How does an antibody grip a surface where negatively charged aspartates sit beside flat, greasy aromatic rings? The carboxylates need polar partners, while the rings prefer to be covered. That was the problem posed by this site on a kringle domain of human tissue-type plasminogen activator.

Here was the target: CYFGNGSAYRGTHSLTESGASCLPWNSMILIGKVYTAQNPSAQALGLGKHNYCRNPDGDAKPWCHVLKNRRLTWEYCDVPSC

And here was the starting antibody Fv: VH: QVQLQESGPGLVKPSETLSLTCTVSGFPVSKGAWHWVRQAPGKGLEWLGVILPGGVTNYNTPFTSRLTISVDTSKNQFSLKLSSVTAADTAVYYCARIRQNSSSHWGQGTLVTVSS VL: EIVLTQSPDFQSVTPKEKVTITCRASQSVNEYLHWYQQKPDQSPKLLIKHASTLDSGIPSRFSGSGSGTDFTLTINSLEAEDAATYYCQQLNSWPLTFGQGTKLEIK

Every structure I describe was modeled, and every effect on binding is an estimate, untested by experiment. Numbering runs sequentially along each chain. Antibody residues are labelled heavy or light, and the rest belong to the target.

Once light p.Asn30Tyr was introduced in the first trial, the predicted interaction remained about the same. In CDR-L1, the asparagine had rested against target Leu72, and the larger ring reached Lys33 as well. Contacts came and went elsewhere, however, and the starting design remained the current lead.

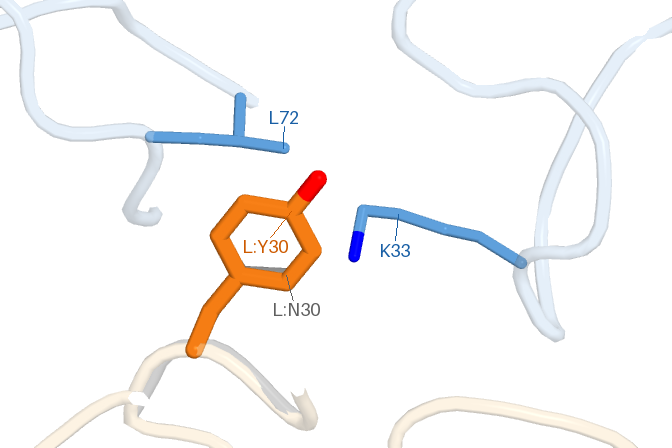
Light p.Asn30Tyr is shown with the old side chain in gray, the new one in orange, and target Lys33 and Leu72 in blue. Dashes in these pictures mark polar contacts in a single prediction; the discussion ignores those that don't recur across predictions.

Following heavy p.Lys31Gly, the antibody was predicted to bind more strongly, and this became the current lead. This CDR-H1 position hydrogen-bonded to target Asn5 through its backbone, which glycine could still do. Elsewhere, heavy Gln100 reached Trp74, while light Tyr32 let go of Thr73. These shifts did not clearly explain the gain.

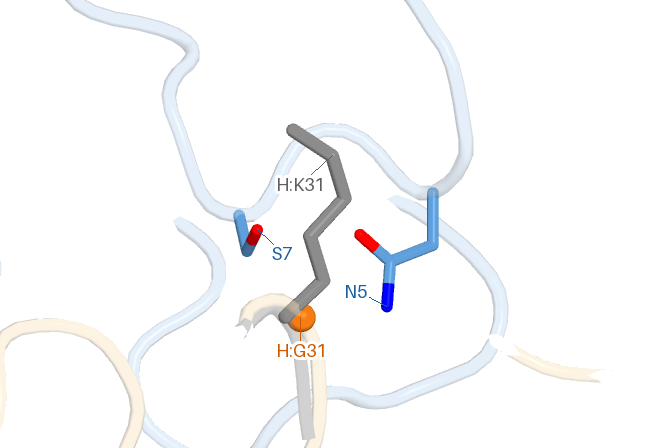
Heavy p.Lys31Gly is shown with target Asn5 and Ser7.

Relative to the current lead, heavy p.Pro53Ala seemed to leave modeled complex formation unaffected. The CDR-H2 proline had leaned on target Ser7, whereas alanine only grazed Ala44 and Leu45. A new hydrogen bond from the heavy Gly31 backbone to Ser7 may have compensated. Proline stayed.

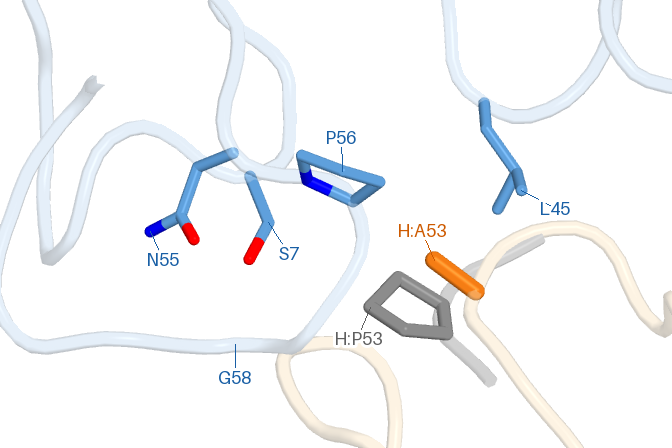
Heavy p.Pro53Ala is shown with target Ser7, Leu45 and Pro56.

With heavy p.Ala33Tyr, affinity was expected to fall sharply. The small CDR-H1 alanine had sat against target Asp57, and the tyrosine variant could not be placed reliably. Perhaps a space suited to a methyl group had no room for a ring. The swap was dropped.

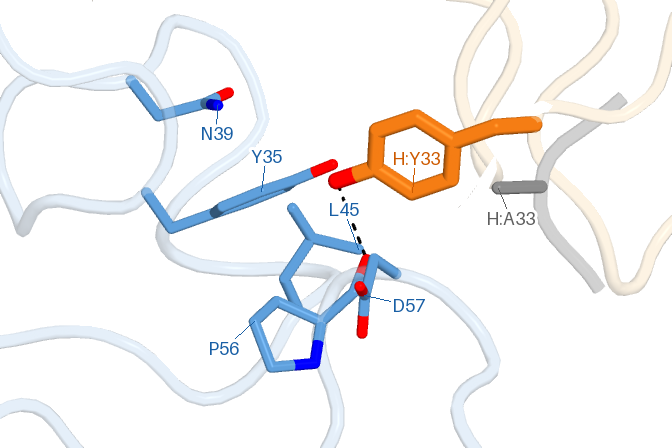
Heavy p.Ala33Tyr is shown with target Tyr35, Pro56 and Asp57.

The next trial examined heavy p.Asn101Tyr/p.Ser102Tyr with light p.Tyr32Asn, and the result was a large predicted loss of binding. In the current lead, the two CDR-H3 residues hydrogen-bonded to target Asp59, and light Tyr32 to His65 and Trp74. The variant gave no trustworthy arrangement and was discarded. That polar network may have been disrupted, but no single swap could be blamed.

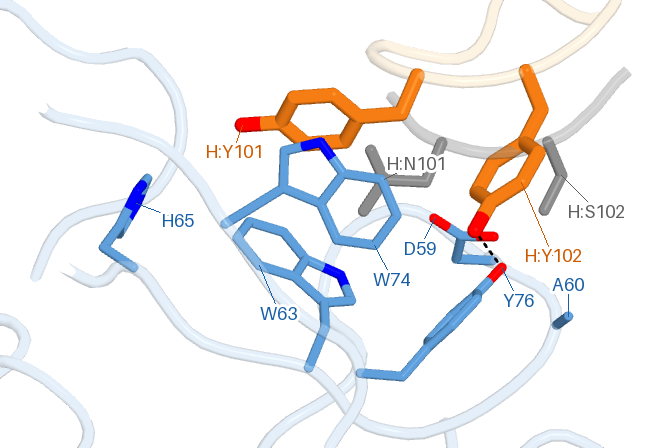
Heavy p.Asn101Tyr/p.Ser102Tyr is shown with target Asp59, Trp63, Trp74 and Tyr76.

For heavy p.Asn101Pro, the computed verdict was weaker binding. Proline still lay against target Trp74 and Tyr76, but the backbone hydrogen bond to Asp59 disappeared. Proline has no amide hydrogen to offer a carboxylate, which plausibly contributed to the loss. The current lead stood.

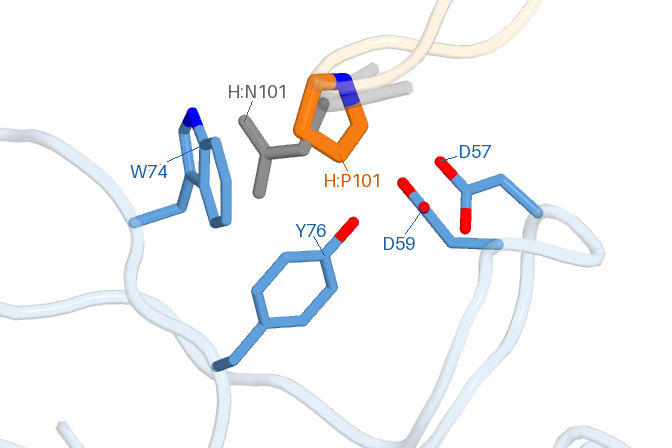
Heavy p.Asn101Pro is shown with target Asp59, Trp74 and Tyr76.

Once heavy p.Gly31Thr/p.Gln100Tyr and light p.Glu31Asp were introduced together, the modeled interaction weakened. The backbone bonds to target Asn5 and Asp57 survived, as did the light chain's salt bridge to Arg71. Heavy Tyr100 met Tyr35, Trp63 and His65, but heavy Leu52 lost touch with Tyr35. The bulky ring may have disturbed its surroundings, though the trial could not separate the swaps. None was kept.

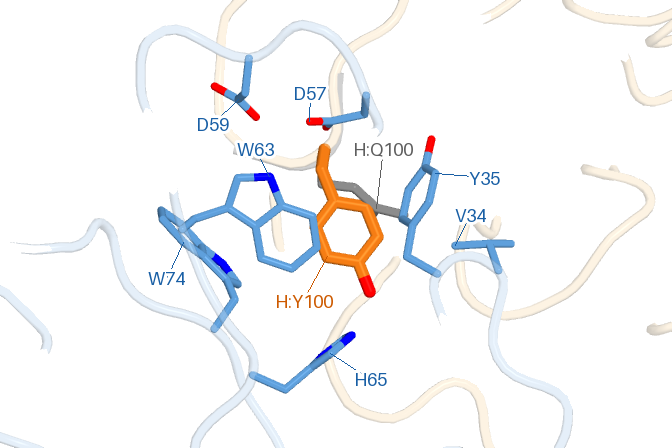
Heavy p.Gln100Tyr is shown with target Tyr35, Asp57, Trp63 and His65.

Following heavy p.Asn101His, the antibody was expected to bind more strongly. Asparagine had bonded to target Asp59 through its backbone and touched Trp74 and Tyr76. Histidine bonded to Asp59 through its side chain and settled against Trp63 and Trp74. A compact ring that is both aromatic and polar probably suited this mixed surface, and it entered the current lead.

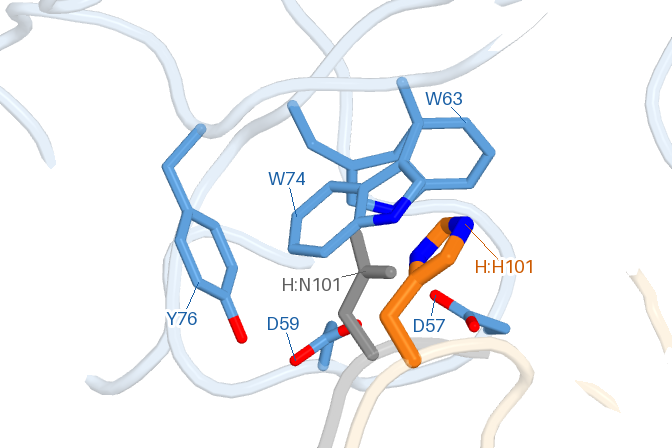
Heavy p.Asn101His is shown with target Asp59, Trp63 and Trp74.

Relative to that design, heavy p.Ala33Ser/p.Ser104Ala with light p.Asn30Tyr seemed to favor modeled complex formation slightly, and all three were carried forward. Heavy Ser33 only brushed target Asp57, where alanine had sat more snugly, and heavy position 104 made no lasting contact before or after. Light Tyr30 firmed up a glancing contact with Lys33. That swap had been neutral alone in the starting design, so the credit remained unassigned.

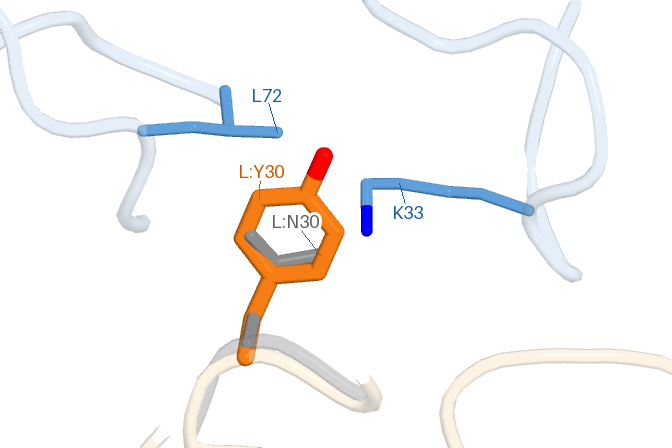
Light p.Asn30Tyr is shown beside target Lys33 and Leu72.

With heavy p.Gly31Tyr, affinity was predicted to stay roughly put. The ring lay against target Gly4 and Asn5, and the backbone bond to Asn5 held. The extra contact brought no evident benefit, so glycine remained.

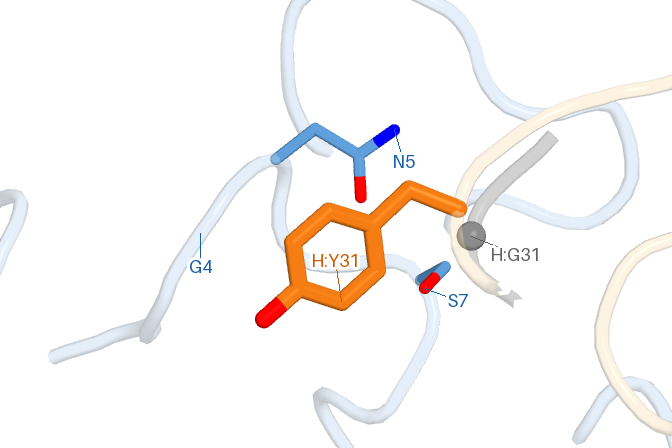
Heavy p.Gly31Tyr is shown with target Gly4, Asn5 and Ser7.

Another trial examined heavy p.Gly31Lys, and predicted binding was on a par with the current lead, which kept its glycine. Again the backbone bonded to target Asn5. Notice that restoring lysine did not undo the earlier gain, which suggests that glycine's advantage depended on the surrounding sequence.

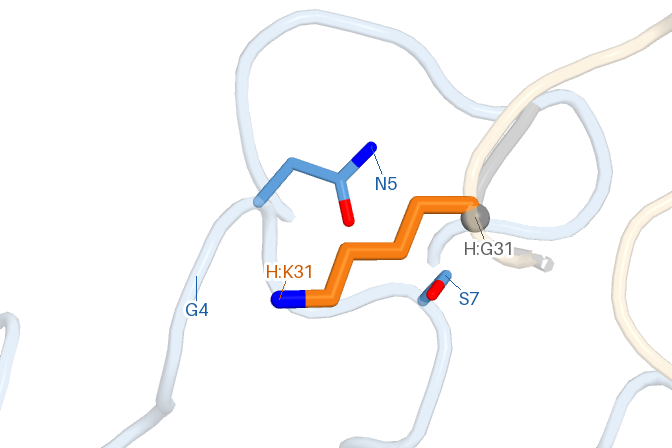
Heavy p.Gly31Lys is shown with target Gly4, Asn5 and Ser7.

For heavy p.Gln100Leu, the computed verdict was slightly improved binding, and the swap joined the current lead. Glutamine had been touching target Tyr35. Leucine nestled among Val34, Tyr35 and Trp63, with a backbone bond to Asp57. Its branched hydrocarbon probably matched that nonpolar patch, although heavy His101 lost its bond to Asp59.

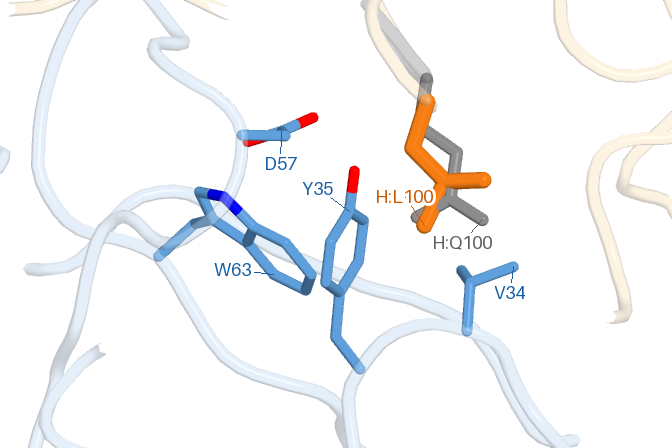
Heavy p.Gln100Leu is shown with target Val34, Tyr35, Asp57 and Trp63.

Once light p.Tyr32Phe was introduced, the predicted interaction persisted essentially unaltered. Removing the hydroxyl cost a hydrogen bond to target His65, but the ring stayed on Lys33 and now pressed against His65 and Leu72. The trade appeared even, and tyrosine was retained.

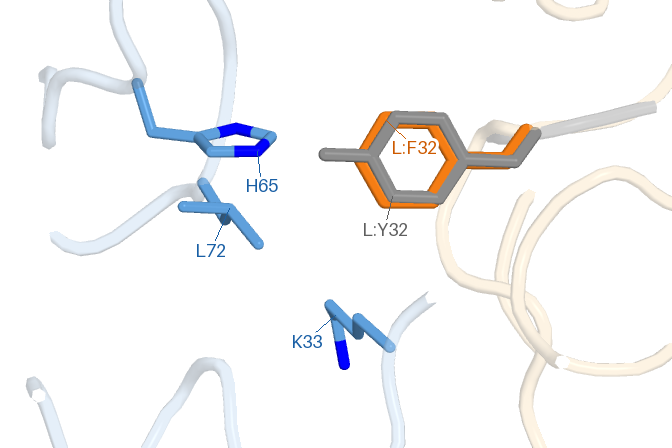
Light p.Tyr32Phe is shown with target Lys33, His65 and Leu72.

Following heavy p.Leu52Met/p.Arg99Thr/p.His101Tyr, the antibody was predicted to bind far more weakly. Methionine kept leucine's contacts with target Tyr35 and Leu45, and threonine rested on Asp57 and Asp59, which arginine had only skimmed. Heavy Tyr101 touched Trp74 but missed Trp63, and heavy Leu100 lost Val34. These modest changes hardly explained so large a drop, and none of the swaps was tested alone or kept.

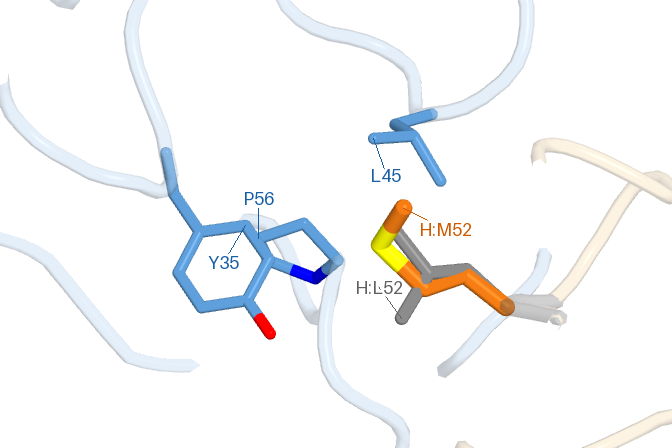
Heavy p.Leu52Met is shown with target Tyr35, Leu45 and Pro56.

The best design therefore carried heavy p.Lys31Gly/p.Ala33Ser/p.Gln100Leu/p.Asn101His/p.Ser104Ala and light p.Asn30Tyr. It was predicted to bind far better than the start, with a confidently modeled interface.

Here was its sequence: VH: QVQLQESGPGLVKPSETLSLTCTVSGFPVSGGSWHWVRQAPGKGLEWLGVILPGGVTNYNTPFTSRLTISVDTSKNQFSLKLSSVTAADTAVYYCARIRLHSSAHWGQGTLVTVSS VL: EIVLTQSPDFQSVTPKEKVTITCRASQSVYEYLHWYQQKPDQSPKLLIKHASTLDSGIPSRFSGSGSGTDFTLTINSLEAEDAATYYCQQLNSWPLTFGQGTKLEIK

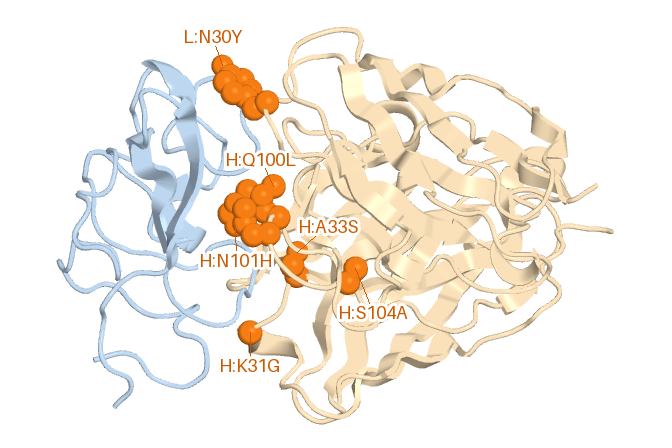
The final complex is shown with the target in pale blue, the antibody in pale orange, and side chains that differ from the start as orange spheres.

So what did this target want? In CDR-H3, the predictions favored a medium-sized aliphatic residue at heavy 100 against target Val34, Tyr35 and Trp63, and histidine at heavy 101 against the tryptophans. Beside them, the small, polar heavy Ser102 bonded to Asp59 and Tyr76.

Around that center, the favored design kept heavy Leu52 and heavy Val56 on target Leu45, light Trp94 on Val34 and Tyr35, and light His50 on Trp74. It placed an acid at light 31 opposite Arg71, and aromatic rings at light 30 and 32 along Lys33, with the hydroxyl at light 32 dispensable. Heavy 31 worked through its backbone and accepted very different side chains.

The predictions argued against tyrosine in place of a small residue at heavy 33, and against proline at heavy 101. Tyrosine at heavy 100, 101 or 102 also deserved caution, though each appeared only alongside other swaps. On this aromatic surface, the models tended to favor a close fit over added bulk.